Side-chain variants of a nanobody against an Actinokineospora YbaB/EbfC protein

The target is a YbaB/EbfC DNA-binding family protein from Actinokineospora: MTIAQQLNAITASATGPHGIEVTVNLEGKLIALTLGTAQRHMTATQLAAEIHTLTRTAATTALSQGMTVLAPYTDLLD

The starting binder is a 122-residue nanobody (VHH): QVQLQESGGGLVQAGGSLRLSCTTSGFTSGRYIMSWFRQAPGEEREFVGAINSRGGRAFYADSVKGRFTISRDNAKNTFYLQMNSLKTEDTAVYYCAAFAWGREGELYSVYWGQGTQVTVSS

Here is the predicted structure of the unmutated complex.
Amino acid sequence: MTIAQQLNAITASATGPHGIEVTVNLEGKLIALTLGTAQRHMTATQLAAEIHTLTRTAATTALSQGMTVLAPYTDLLD
Amino acid sequence: QVQLQESGGGLVQAGGSLRLSCTTSGFTSGRYIMSWFRQAPGEEREFVGAINSRGGRAFYADSVKGRFTISRDNAKNTFYLQMNSLKTEDTAVYYCAAFAWGREGELYSVYWGQGTQVTVSS
């Protein structure tokens, strides 16, 4: 796969303790969300907060994958 | 704080040329790669090309190789995307982005510009 194909294919997921799972792309945009049955015990505010937290976690993972793909092409290694 | 600002977008006829600029500020030090992405209506954002922080080596998506060139002016903290032989399929919002290796508790960072529209008419 080319660098462009590798970067464009990056996705990452994060799962919370209530079974909520989010998936994001390299930009950190939400592309999939699974709520499961655990959300029956959560308020809308609790759901939004957990989804926000999981999205940030997944975005960090996606970025790490992108940086790994790009690392061989930096010439500023310390 | 790191900021990226694109400029230079506009309307151009197929076969024409356009140069985009990405002005950077707030970088302190470290390793980073400057890149260009684009997003056409109804499509996902796609990689166009990248250049390392020293401007030594650039890499391009196959769809633009030979037509687009990335360059850097260190004195102006500006990165450029020179787009030649433009096609209607190049119509998109173009974003510059910086992928930076952090030093302390921020292992990696990415910074995105706001985007600039390029429209290629037949």

The site is a largely hydrophobic helical surface with a loop beside it. The nanobody's CDR3 lays Phe99, Trp101, Tyr108 and Val110 along the target helix bearing Leu63, Met67, Leu70 and Ala71, while CDR1 and CDR2 meet the stretch from Tyr73 to Leu76. Binder Phe47 and Phe59 cover the target's N-terminal helix, and framework Arg45 forms a salt bridge with Glu27 in the target loop. Numbering runs sequentially along each chain and follows no antibody scheme.

Every structure here is computed, and every outcome is a prediction drawn from the modelled interface, not a measurement. Each step mutates the incumbent, the best design so far, and is judged against it.

1. The predicted verdict on Val110Leu is much improved binding, and the variant becomes the incumbent. This CDR3 position rests against target Leu63 both before and after, while elsewhere binder Arg31 loses its contact with target Leu76. Leucine reaches one carbon farther than valine and plausibly fills the space beside Leu63 more snugly, although its unchanged partner does little to explain so large a gain.

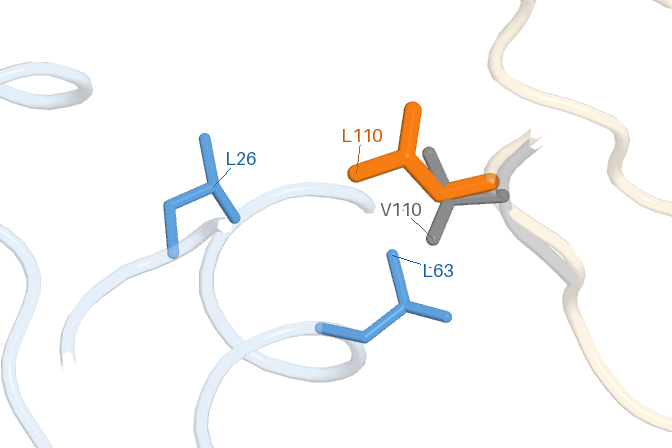
Val110Leu beside target Leu26 and Leu63, with the old side chain in gray, the new one in orange and target residues in blue. Throughout, dashed lines are the polar contacts of just the one model drawn; the discussion ignores those that don't recur across predictions.

2. Trp101Tyr is expected to make a far worse binder, and the incumbent stands. The CDR3 tryptophan spreads across target Met67, Leu70, Ala71 and Thr74, about two turns of helix. With tyrosine the nanobody cannot be placed reliably, so there are no new contacts to inspect. The smaller ring probably cannot cover the surface that the indole does.

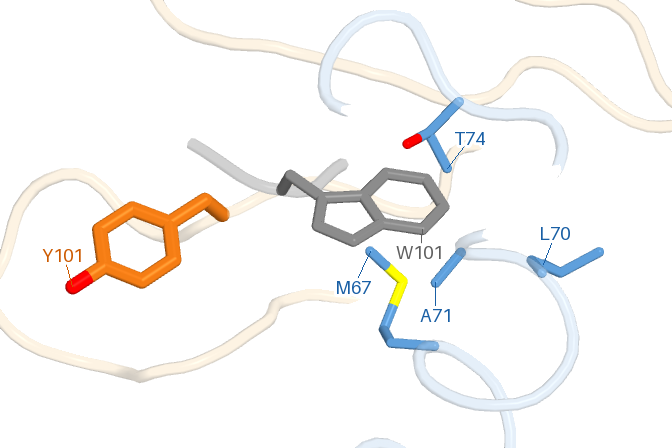
Trp101Tyr with target Met67, Leu70, Ala71 and Thr74.

3. In the presence of Arg31Asn, modelled binding appears greatly diminished, so arginine stays. In the incumbent this CDR1 residue leans on target Thr74, whereas the shorter asparagine finds no lasting partner. Binder Trp101 also loses its hold on target Leu70 and Ala71. Since Arg31 and Trp101 both touch Thr74, the arginine may help keep the indole seated on the helix.

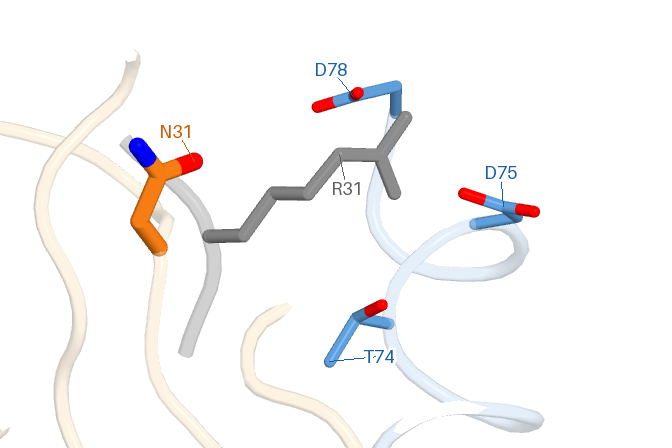
Arg31Asn with target Thr74, Asp75 and Asp78.

4. Predicted binding after Arg54Lys/Ala100Leu is better than that of the incumbent, and both mutations are carried forward. In CDR2, Arg54 lies against target Leu77, while lysine keeps the positive charge but makes no consistent contact. In CDR3, position 100 only grazes target Met67, as either alanine or leucine. These contacts do not explain the gain, and neither mutation can be credited separately.

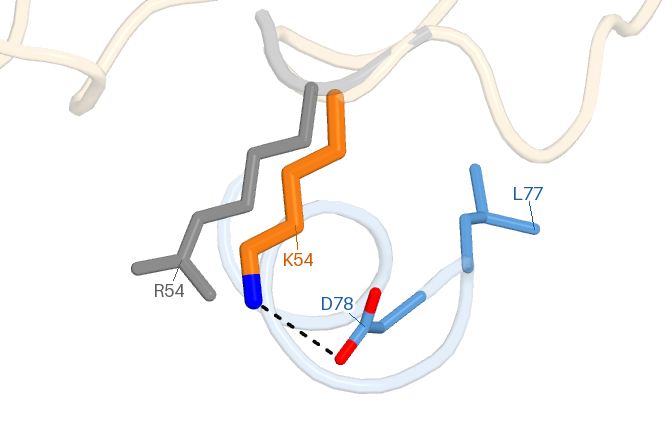
Arg54Lys with target Leu77 and Asp78.

5. Lys54Tyr, within CDR2, strongly disfavors computed binding and is dropped. The lysine has no stable target contact to lose, yet the tyrosine variant has no well-defined docking. A flexible cation may suit the target's acidic C-terminal end better than a bulky neutral ring, which would fit both arginine and lysine being accommodated here.

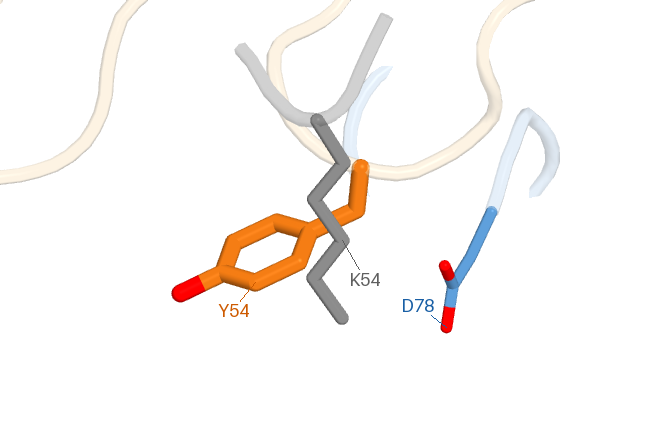
Lys54Tyr laid onto the incumbent's pose, with target Asp78.

6. The predicted effect of Trp101Val is a large reduction in target engagement, and tryptophan is retained. Its contacts with target Met67, Leu70, Ala71 and Thr74 give way to a complex too uncertain to interpret. Valine is hydrophobic but short and branched, which suggests that this position needs reach and area as well as a nonpolar surface.

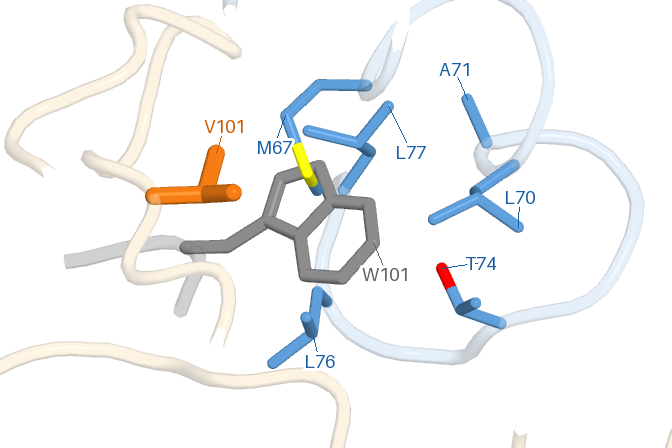
Trp101Val with target Met67, Leu70, Ala71, Thr74, Leu76 and Leu77.

7. For Phe59Tyr/Trp101Arg, the computed verdict is much worsened binding, and neither mutation is kept. In the incumbent, Phe59 of CDR2 sits against target Ile3 and Leu70, and Trp101 covers its helical patch. The variant settles into no dependable arrangement. Putting a charge on that mostly nonpolar patch is probably costly, but its share cannot be separated from that of the new hydroxyl at 59.

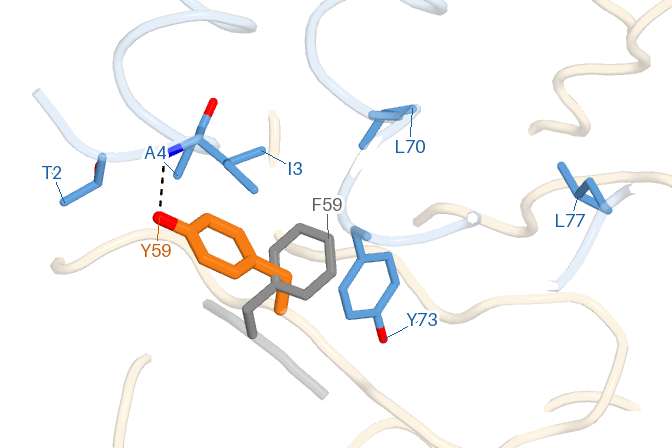
Phe59Tyr with target Thr2, Ile3, Ala4, Leu70, Tyr73 and Leu77.

8. Phe59Tyr/Tyr108Pro is expected to give a worse binder, leaving the incumbent in place. Binder Tyr59 keeps target Ile3 but trades Leu70 for Tyr73. In CDR3, Tyr108 spans target Leu63 and Met67, whereas proline reaches only Met67. Binder Leu110 picks up target Leu26, apparently without making up the difference. The cost could lie in the lost packing, proline's backbone constraint or the added polarity at 59.

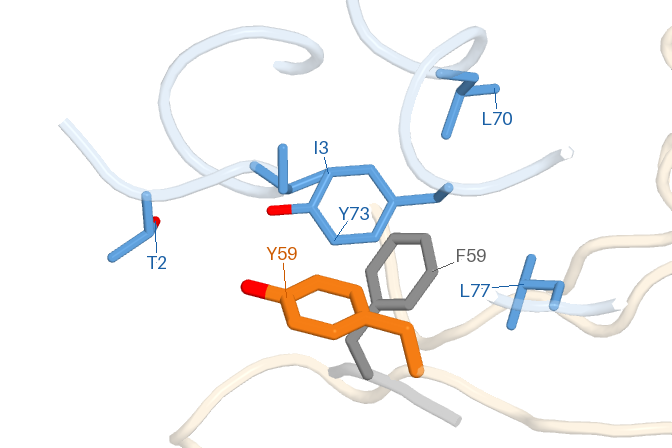
Phe59Tyr with target Thr2, Ile3, Leu70, Tyr73 and Leu77.

9. With Trp101Leu present, modelled binding appears sharply diminished, and the mutation is discarded. Leucine still touches target Met67 but gives up Leu70, Ala71 and Thr74. That shrunken footprint supports the idea that tryptophan earns its place by bridging successive turns of the helix.

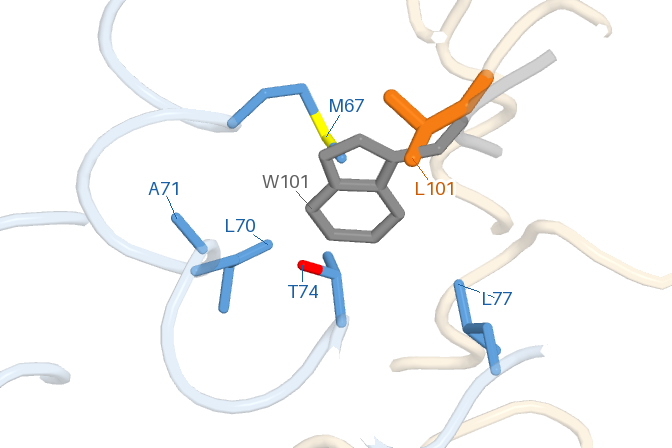
Trp101Leu with target Met67, Leu70, Ala71, Thr74 and Leu77.

10. Binding after Phe99Tyr/Ser109Leu is predicted to be far worse than that of the incumbent, which stands. In CDR3, Phe99 nestles among target Leu26, Met67 and Leu70, while Ser109 merely brushes Leu63 and Met67. No trustworthy complex emerges for the pair. A hydroxyl buried among nonpolar side chains would lack a hydrogen-bond partner, and leucine at 109 might crowd the helix, so either could be responsible.

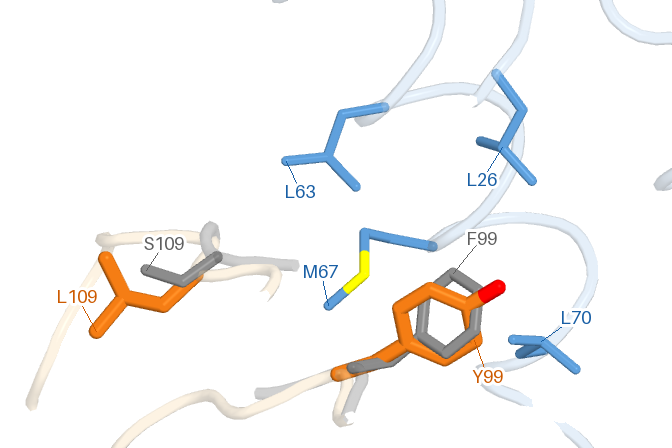
Phe99Tyr/Ser109Leu laid onto the incumbent's pose, with target Leu26, Leu63, Met67 and Leu70.

11. Asn52Tyr, in CDR2, is computed to disfavor binding strongly and is not kept. Although Asn52 touches target Asp75 in the starting design, it has no persistent partner in the incumbent. The tyrosine variant's placement is unresolved, so contacts offer no explanation. There may be too little room for the ring, or the loop may depend on asparagine for its shape.

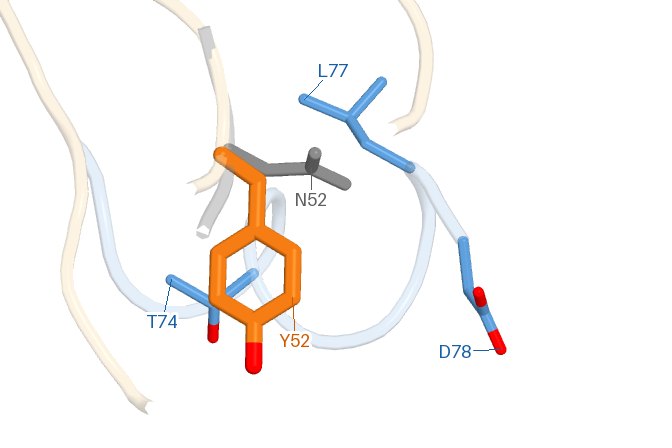
Asn52Tyr laid onto the incumbent's pose, with target Thr74, Leu77 and Asp78.

12. The effect of Asn52Val on predicted engagement is a steep drop, and asparagine stays. Valine actually gains a contact with target Tyr73, and binder Leu110 gains target Leu26, so the contacts do not account for the result. Because a small side chain fares badly here as well as a large one, bulk alone is an unlikely cause. The asparagine's polar amide may instead support the conformation of CDR2.

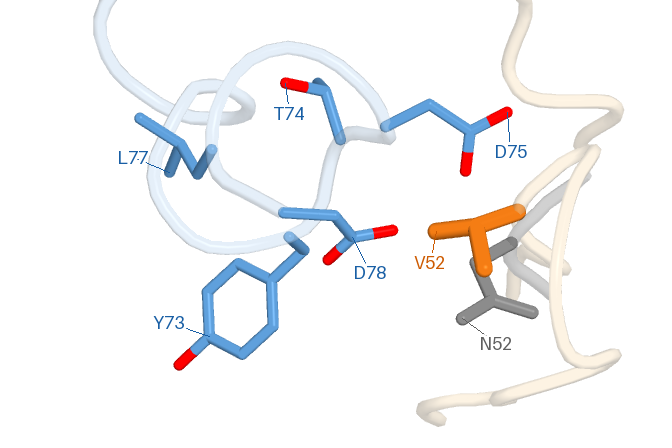
Asn52Val with target Tyr73, Thr74, Asp75, Leu77 and Asp78.

13. The modelled verdict on Lys54Gln/Tyr108Val is much weaker binding, and the incumbent is unchanged. The nanobody docks differently: position 108 leaves target Leu63 and Met67 for Ile3. Gln54, replacing a lysine with no regular partner, lies along target Glu27, Gly28 and Lys29 and makes a backbone-to-backbone hydrogen bond with Glu27. These new contacts belong to a poorer arrangement, and it is unclear which mutation causes the shift.

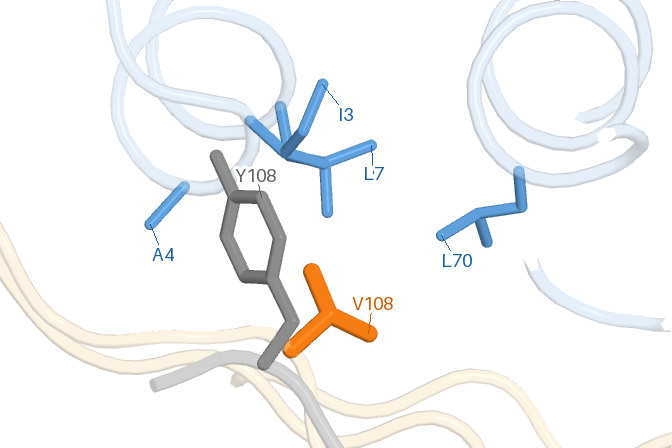
Tyr108Val with target Ile3, Ala4, Leu7 and Leu70, with the old binder laid onto the new pose.

14. Trp101Phe is expected to yield a far worse binder and is set aside. Where tryptophan covers target Met67, Leu70, Ala71 and Thr74, phenylalanine leaves the binding geometry undetermined. As it lacks tyrosine's hydroxyl, polarity alone is unlikely to explain step 2. What tyrosine, valine, leucine and phenylalanine all lack is the broad fused ring system and its NH.

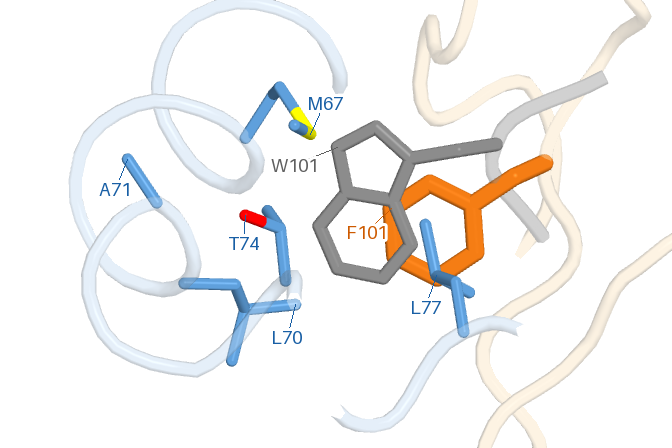
Trp101Phe with target Met67, Leu70, Ala71, Thr74 and Leu77.

15. In the presence of Leu107Lys, predicted binding appears enhanced, and this variant becomes the incumbent. Neither side chain at this CDR3 position holds a contact with the target, but binder Leu110 now reaches target Leu26 as well as Leu63. The benefit is presumably indirect, perhaps because lysine tolerates solvent better and lets the loop settle. The Leu26 contact also appears in steps 8 and 12, so it does not guarantee a gain.

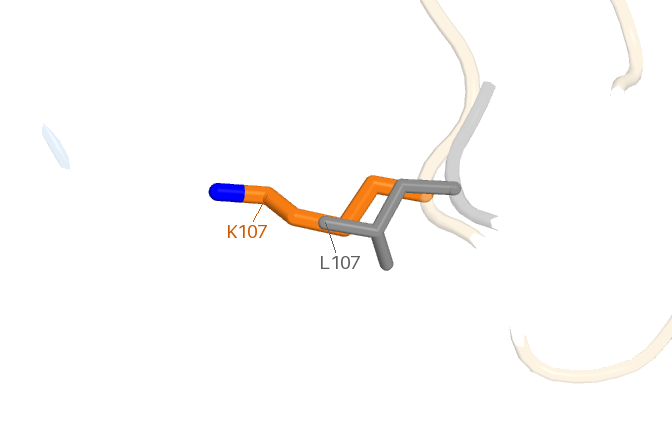
Leu107Lys, with no target residue near enough to be drawn.

16. Computed binding after Trp101Ser/Leu110Phe is far worse than that of the incumbent, and both mutations are dropped. The variant has no credible bound position. Serine is too small to replace the indole across target Met67, Leu70, Ala71 and Thr74, and phenylalanine may crowd target Leu26 and Leu63. Losing tryptophan could well be enough by itself, so the effect of Phe110 remains unknown.

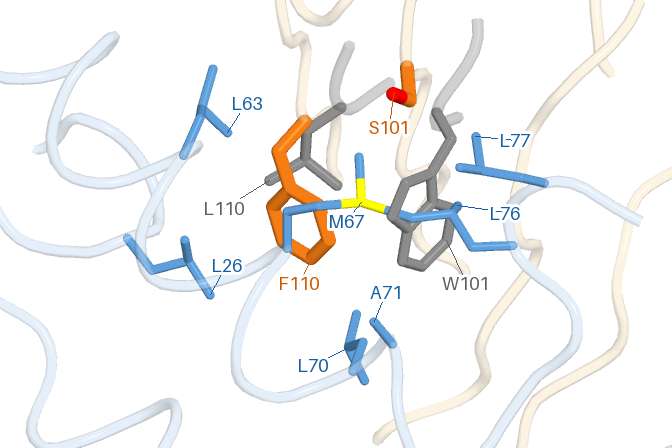
Trp101Ser/Leu110Phe with target Leu26, Leu63, Met67, Leu70, Ala71, Leu76 and Leu77.

The best design overall is that of step 15, carrying Arg54Lys/Ala100Leu/Leu107Lys/Val110Leu. It is predicted to bind far better than the start, and its interface is modelled with confidence.

Its sequence is: QVQLQESGGGLVQAGGSLRLSCTTSGFTSGRYIMSWFRQAPGEEREFVGAINSKGGRAFYADSVKGRFTISRDNAKNTFYLQMNSLKTEDTAVYYCAAFLWGREGEKYSLYWGQGTQVTVSS

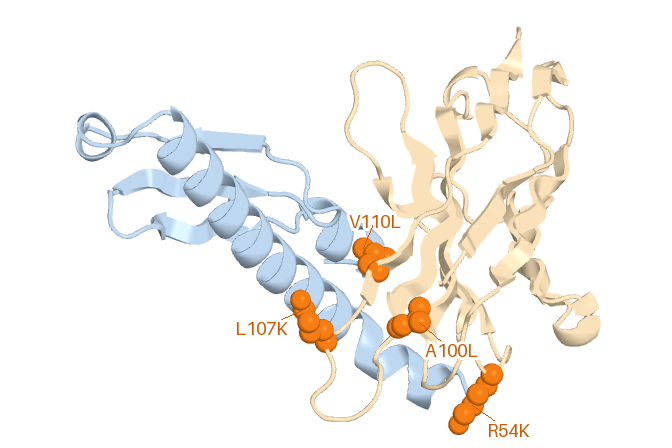
The whole final complex, with the target in pale blue, the binder in pale orange and the side chains that differ from the start as orange spheres.

For this target, the predictions favor broad hydrophobic coverage of the helix from Leu63 to Thr74 and of the neighboring Leu26. CDR3 supplies most of it, with tryptophan at 101, aromatic rings at 99 and 108, and leucine in preference to valine at 110. The evidence is firmest for 101 and 110, since 99 and 108 change only in pairs, as does Phe59, which links target Ile3 with Leu70 and Tyr73. Binder Ile33, Phe37, Phe47, Trp112 and the Arg45 salt bridge complete the modelled interface but are untested.

Around that core, the predictions favor polar binder residues: arginine at 31, hydrogen-bonded to target Thr74 in the final model, asparagine at 52, a flexible cation at 54, which ends up against target Asp78, and lysine over leucine at 107. They argue against shrinking Trp101, shortening Arg31 to asparagine, putting a hydrophobic side chain at 52 or tyrosine at 54, and assuming that a residue without a target contact is free to change.